Interviewer: How does the starting minibinder sit on its target, a bacterial DUF5675 domain-containing protein?

The starting design: MTQEEINELRELAAKSGSDDELFIAVLERYKKYADNIGMYESENGWFLAIRKDGKEIARIRLR

The target: MTVHDFPRETLTLKRIRSGDDGVFGHLFRSKEQLGVTCEDPWNDNRRGKSCIPTGRYLCVPHSGTKYKGVWEVNGVPGRSAILIHAGYTIDDTQGCILVGQTFGYLSEKPAVLNSRLTLAKLKKLLPDQFILGIQDATNLKPSKE

The two are predicted to dock like this:
């Protein structure tokens, strides 16, 4: 890191579809799509049940033992241990952000696919820290919250 | 946080041309005092959340 400033690397998570089986989005670095995402439906930012509010967050390496090689999303109001990690459907996370290469289905549930491969690719492409901007474009209106 | 610090943040928010620029500026000023910082939208406005030692020590409305 050449400067002690925070990195200027910013990723955009653009949520494009929301339903009972998940909130799905695109993950961009500038205009380049790096992957797709799956999050829990919005449920009033409830711990373990809801995706996190739209906004800007700093992502840092997670130092836990259960999940290795993942980022933690810092600064989320009323939340802790929000991770960017591998998984396929909302059954695989409680409030975290799952990454994948493409959208698909598993057992008739909407899913992100090739999640572990995608996480490994991101670890090679991205710095240890980056800014994550989360936008809601599910119906062309700002999220109620 | 002091009222002076809150006023400075609100002035910065009013001057900033983008949310990305604002967040970077907030991190530059406050990272050394905090474990993490987030800026988020709610139905009640835009807020800055600052955490230290595993606890939220501030939640400040920016606009």
């Amino acid at each position: 890191m050449t400067v002690h400033d925070f990195p200027r690397e910013t990723l955009t998570l653009k949520r494009i579809r929301s339903g009972d089986d998940g909130v799905f989005g695109h993950l961009f670095r500038s205009k380049e799509q790096l992957g797709v995402t799956c999050e829990d439906p919005w449920n009033d930012n409830r711990r373990g049940k809801s995706c996190i509010p739209t906004g800007r967050y700093l992502c840092v390496p997670h130092s836990g033992t259960k999940y290795k090689g993942v980022w933690e999303v810092n600064g989320v109001p009323g939340r802790s241990a929000i991770l960017i990690h591998a998984g396929y459907t909302i059954d695989d996370t409680q409030g975290c952000i799952l990454v994948g290469q493409t959208f698909g289905y598993l057992s008739e549930k909407p899913a992100v696919l090739n999640s572990r491969l995608t996480l490994a690719k991101l670890k090679k492409l991205l710095p240890d820290q980056f800014i994550l901007g989360i936008q809601d474009a599910t119906n062309l209106k700002p999220s109620k919250e | 946080m002091t009222q002076e610090e809150i006023n400075e943040l609100r002035e910065l928010a009013a001057k900033s041309g983008s949310d990305d620029e604002l967040f970077i500026a907030v991190l530059e000023r406050y990272k050394k005092y905090a474990d993490n910082i987030g800026m988020y939208e709610s139905e009640n406005g835009w807020f800055l959340a600052i955490r230290k030692d595993g606890k939220e020590i501030a939640r400040i409305r920016l606009r």

Designer: The binder's first strand runs along a target strand, with Met39 and Glu41 pairing backbone to backbone with target Arg56 and Thr54. From its second helix, Asp20 forms a salt bridge with target Arg56, while Phe23, Ile24 and Leu27 gather around target Ile131. All structures and outcomes here are computed, not measured.

Interviewer: Would the binder mutant A49N be preferred over that starting design?

Designer: No, they are predicted to bind about equally. On the second strand, Ala49 has no lasting target contact, whereas the longer asparagine reaches target Gly75. Binder Asn36 stops packing on that glycine and Ile24 leaves target Ile131, which may offset the gain. The start remains the running best.

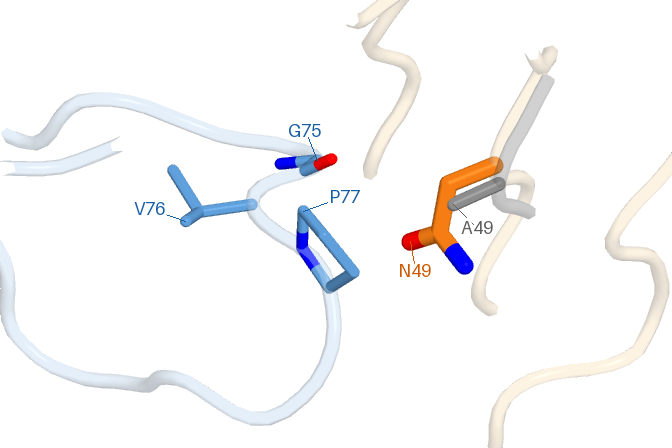
A49N near target Gly75, Val76 and Pro77, with the old side chain gray, the new one orange and target residues blue. Only one of the repeated predictions is pictured each time, with dashes for its possible hydrogen bonds; some don't hold up in repeat predictions, and the text doesn't count them.

Interviewer: Can M39Q be regarded as beneficial?

Designer: No, it is predicted to be very detrimental. Binder Met39 lies against target Arg56 besides pairing with its backbone, and with glutamine the binder has no reliable placement. Glutamine could make the same backbone bond, so the loss of methionine's nonpolar packing is the likely cause.

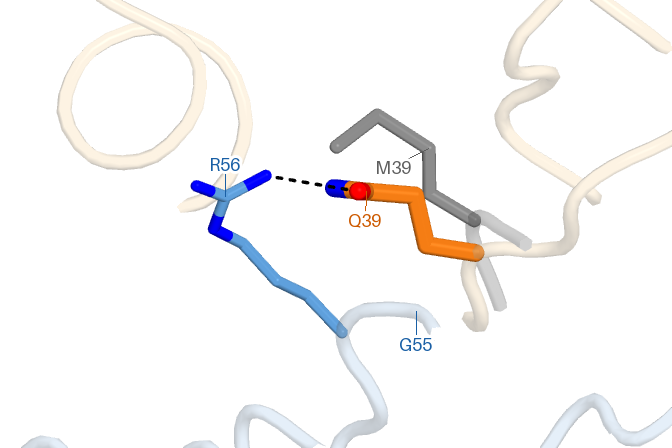
M39Q beside target Gly55 and Arg56.

Interviewer: Would E11D, N36S and E43P together leave it binding any differently?

Designer: Yes, more strongly in the prediction, and this becomes the running best. On the first strand, Asn36 rests on target Asn74 and Gly75 and hydrogen-bonds to the latter's backbone, while serine only grazes them. Binder positions 11, in the first helix, and 43, in a loop, hold no target contact before or after. The contacts don't explain the gain.

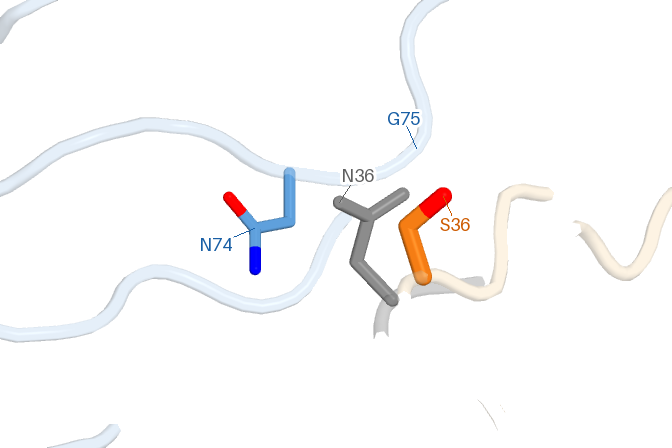
N36S beside target Asn74 and Gly75.

Interviewer: Which direction does affinity move with D19H and S36D?

Designer: Sharply downward, as modelled. Binder position 19, in the second helix, only brushes target Arg56 either way. Asp36 sits more closely on target Gly75 than serine does, and a negative charge near backbone oxygens may be unfavorable, though either substitution could be responsible.

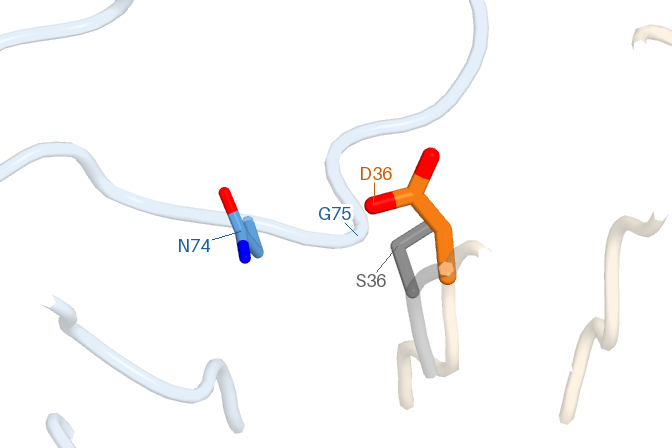
S36D beside target Asn74 and Gly75.

Interviewer: Is L27M with E41Q expected to increase affinity?

Designer: No, a large decrease is expected. In the running best, Leu27 nestles against target Leu58 and Ile131, and Glu41 adds a hydrogen bond to its backbone pairing with target Thr54. The mutant's position is uncertain. Leucine's branched shape or glutamate's charge might matter, or both.

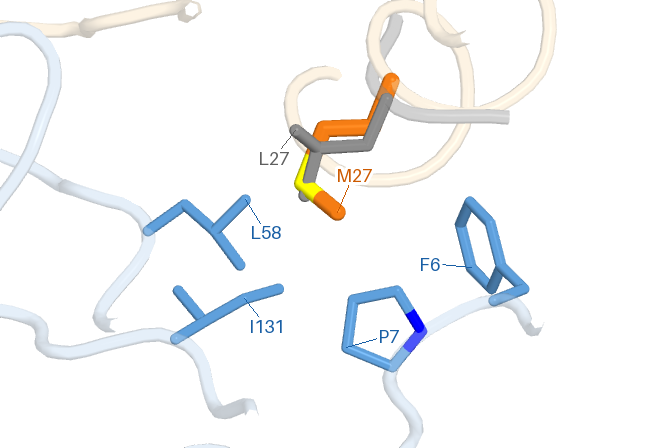
L27M among target Phe6, Pro7, Leu58 and Ile131.

Interviewer: Would K31L be preferred over the running best?

Designer: Yes, it is predicted to bind better, and it is carried forward. Lys31, in a binder loop, touches target Leu58 and hydrogen-bonds to target Gln129. Leucine gives up that bond but keeps the packing, suggesting that this nonpolar patch suits a hydrophobic neighbor better than a charged one.

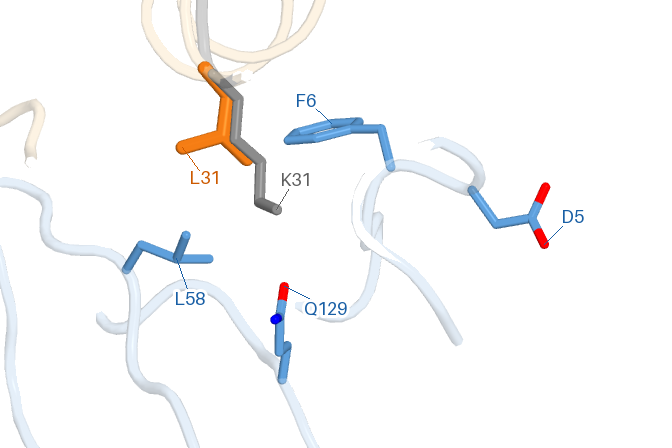
K31L with target Asp5, Phe6, Leu58 and Gln129.

Interviewer: Can Y33H with A49N be considered beneficial?

Designer: No, the computed effect is strongly detrimental. Binder loop position 33 has no stable target contact with either residue. Asn49 just skims target Gly75, and binder Ser36 gains a hydrogen bond to that glycine's backbone. Nothing there explains the drop, though Tyr33 may support the binder's own fold.

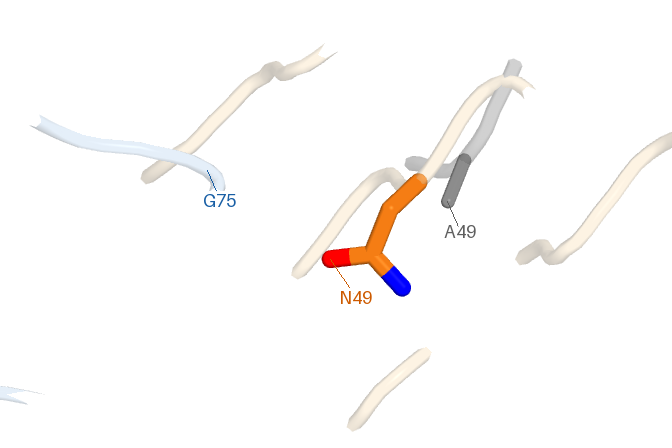
A49N beside target Gly75.

Interviewer: Would A49N with R59N change how it binds?

Designer: Yes, it is predicted to bind more strongly and becomes the running best. Asn49 now rests on target Gly75, while position 59, on the binder's third strand, stays out of contact. Binder Asp35, Ser36 and Ile37 gain hydrogen bonds to target Asn74, Gly75 and Leu58 respectively, which plausibly secures more of the first strand. Since A49N alone made little difference earlier and R59N is never isolated, the credit goes to the pair.

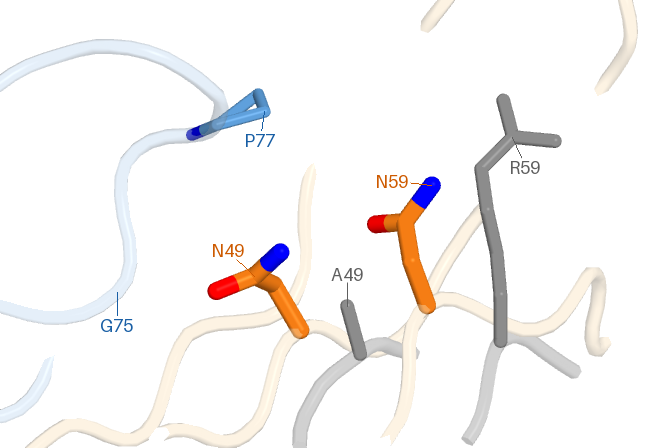
A49N and R59N with target Gly75 and Pro77.

Interviewer: Which way does affinity go with A14K and R51K?

Designer: Downward, in the prediction. Arg51, on the binder's second strand, hydrogen-bonds to the backbones of target Val76 and Arg79, but lysine keeps only Val76. Arginine's broad, forked tip probably spans this loop better. However, binder Leu27 also loses target Pro7, and A14K in the first helix could contribute without contacting the target.

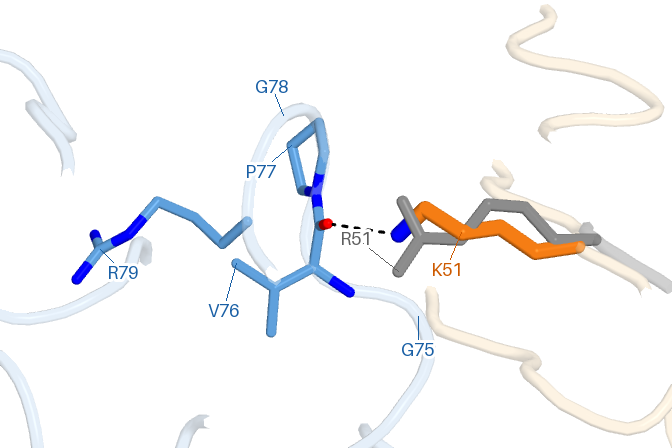
R51K by the target loop from Gly75 to Arg79.

Interviewer: Are F23H, Y40N and E41I expected to raise affinity?

Designer: No, a steep fall is expected. Binder Phe23 normally lies on target Arg56, Tyr57 and Ile131, Tyr40 on target Pro53, Tyr57 and Pro77, and Glu41 bonds to target Thr54. The mutant has no dependable docking arrangement. Smaller polar residues would presumably cover those surfaces poorly, and isoleucine's side chain cannot hydrogen-bond, but the effects can't be separated.

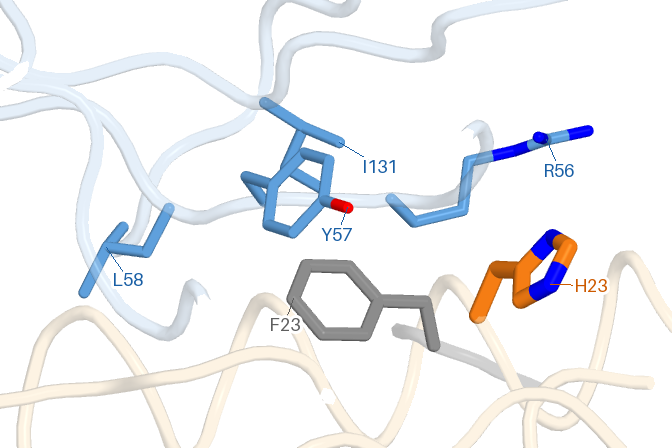
F23H, laid onto the earlier design's pose, with target Arg56, Tyr57, Leu58 and Ile131.

Interviewer: Would a mutant with F23L and E28R be preferred?

Designer: No, the running best is predicted to bind far better. Leu23 keeps target Arg56 and Ile131 but loses Tyr57, while position 28, on the same binder helix, touches target Phe6 either way. Binder Asp19 and Asp20 gain contacts, but Leu27 stops packing on target Ile131 and Met39 on target Arg56. Losing the ring or reversing the charge may shift the helix.

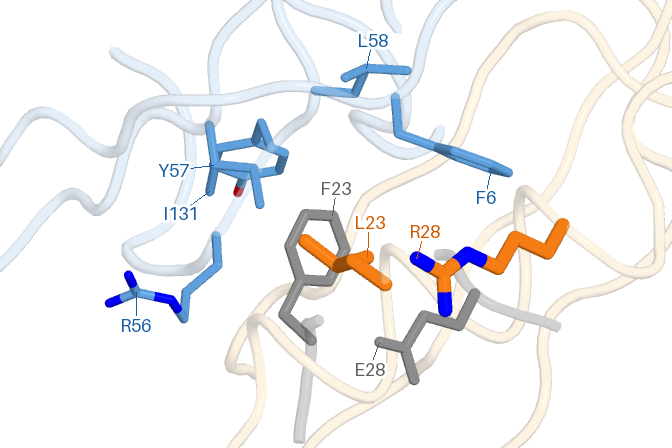
F23L and E28R with target Phe6, Arg56, Tyr57 and Ile131.

Interviewer: Can S36G with I37R be regarded as helpful?

Designer: No, it is modelled as highly detrimental. Binder Ser36 and Ile37 bond to the backbones of target Gly75 and Leu58 in the running best, whereas the mutant cannot be placed with confidence. Glycine may loosen the strand, or arginine's long, charged side chain may fit poorly.

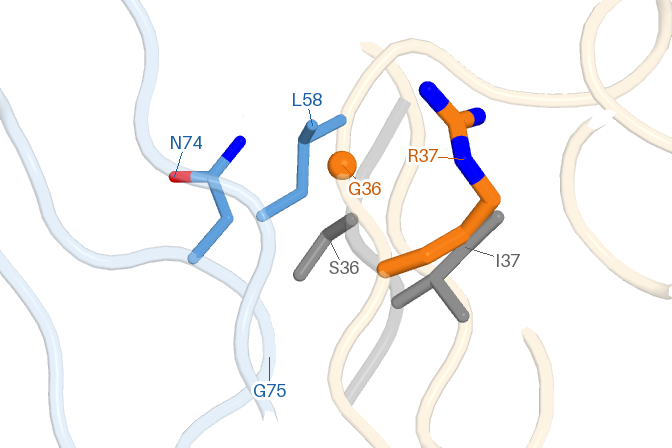
I37R and S36G with target Leu58, Asn74 and Gly75.

Interviewer: Would I24M, M39A and R51H leave it binding any differently?

Designer: Yes, much more weakly, by prediction. Binder Met24 keeps target Phe6 and adds Ile131. Ala39 retains the backbone bond to target Arg56 without the packing, His51 no longer holds the target loop, and binder Trp46 leaves target Gly55. The shorter side chains at 39 and 51 are plausible causes, though neither is isolated.

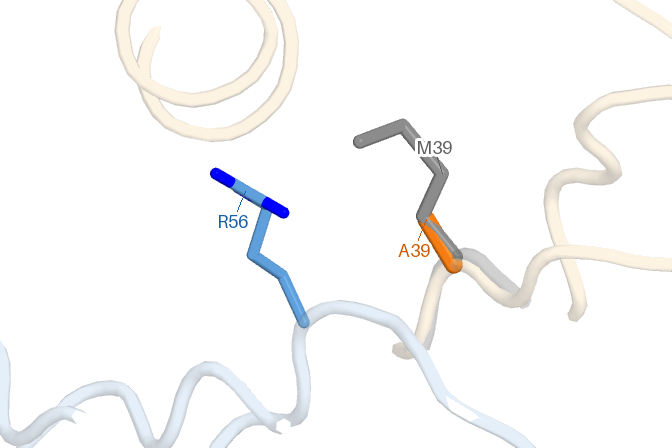
M39A beside target Arg56.

Interviewer: Where does affinity move with D20H, F23W and E28H?

Designer: Far downward, as computed. Binder His20 hardly reaches target Arg56, so the salt bridge goes. Trp23 and His28 keep their predecessors' partners, and binder Leu31 gains target Leu58, but Leu27 slips off target Pro7 and Met39 stops packing on target Arg56. Lost charge pairing and tryptophan's bulk could both contribute.

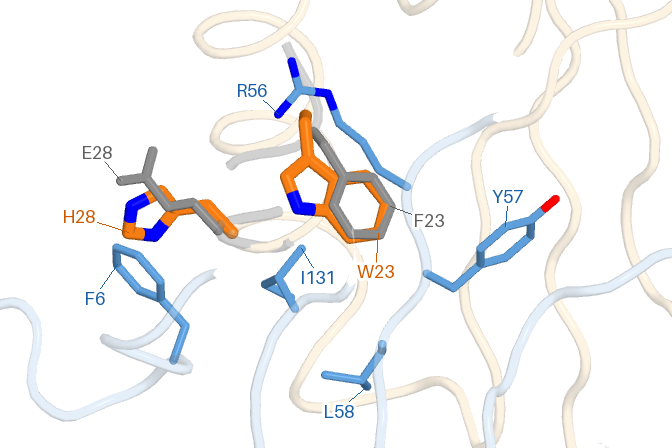
F23W and E28H with target Phe6, Arg56, Tyr57 and Ile131.

Interviewer: Is I37A with R51I expected to increase affinity?

Designer: No, a large decrease is expected. Binder Ala37 still pairs with target Leu58, but Ile51 trades the hydrogen bonds to target Val76 and Arg79 for packing on Gly75. Binder Asn49 gains a bond to that glycine, while Asp35 and Ser36 lose their hydrogen bonds. The target loop seems to favor a donor at binder position 51, though shrinking Ile37 may also unsettle the strand.

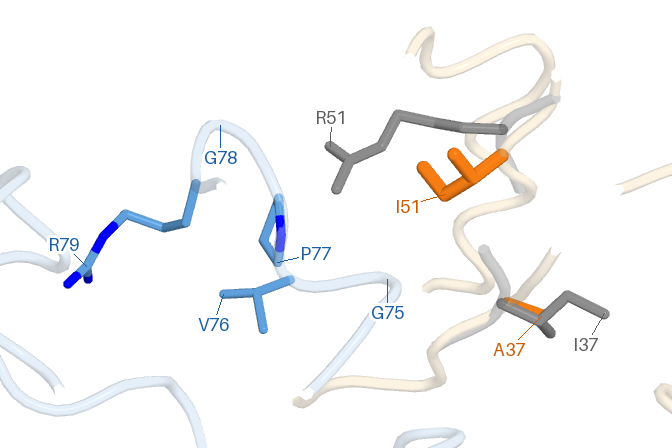
I37A and R51I with the target loop from Gly75 to Arg79.

Interviewer: Would D20W with M39Y be preferred over the running best?

Designer: No, the running best is predicted to bind much better. Binder Asp20 and Met39 both engage target Arg56, one by charge and the other by packing and backbone pairing. With large rings at both positions, no trustworthy complex emerges, perhaps through crowding and loss of the salt bridge.

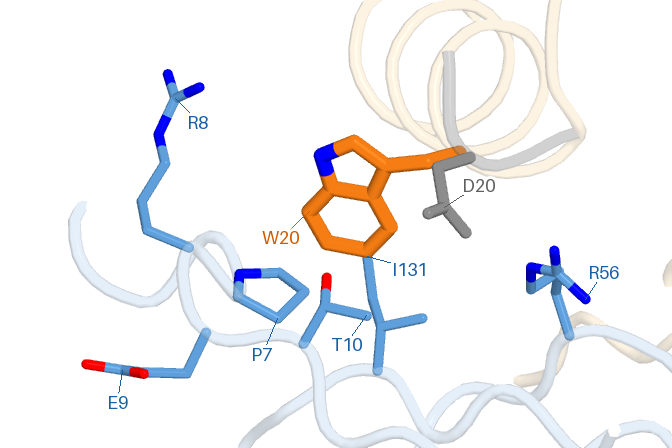
D20W, laid onto the earlier design's pose, with target Pro7 to Thr10, Arg56 and Ile131.

Interviewer: Which design is best overall?

Designer: The one carrying E11D, K31L, N36S, E43P, A49N and R59N. It is predicted to bind far better than the start, with a confidently modelled interface.

Its sequence: MTQEEINELRDLAAKSGSDDELFIAVLERYLKYADSIGMYESPNGWFLNIRKDGKEIANIRLR

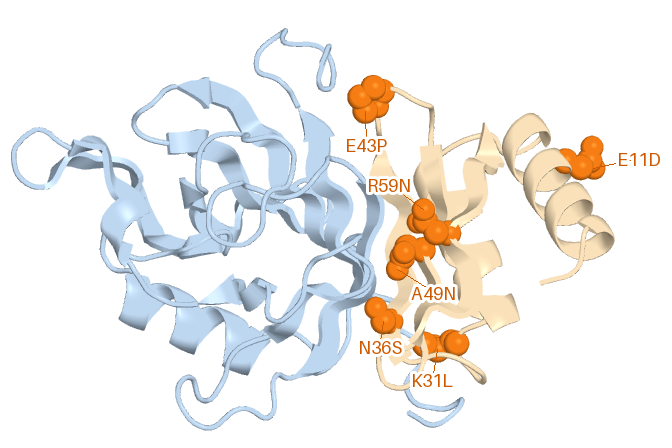
The whole final complex, with the target pale blue, the binder pale orange and side chains that differ from the start as orange spheres.

Interviewer: What does this target want from a binder?

Designer: The predictions favor a strand whose positions 37, 39 and 41 pair with target Leu58, Arg56 and Thr54, with nonpolar Met39 and acidic Asp20 engaging that arginine. They favor the binder's aromatic Phe23 and Tyr40 around target Tyr57, and leucines at 27 and 31, both ending up against target Phe6. Along the target stretch from Asn74 to Arg79, they favor small polar residues at binder 36 and 49 and a long hydrogen-bond donor, arginine, at 51.

They argue most directly against glutamine at binder 39 and lysine at 31. Less certainly, because the substitutions come in groups, they discourage resizing Phe23 or Met39, replacing Asp20, Ile37, Glu41 or Arg51, and putting aspartate or glycine at 36.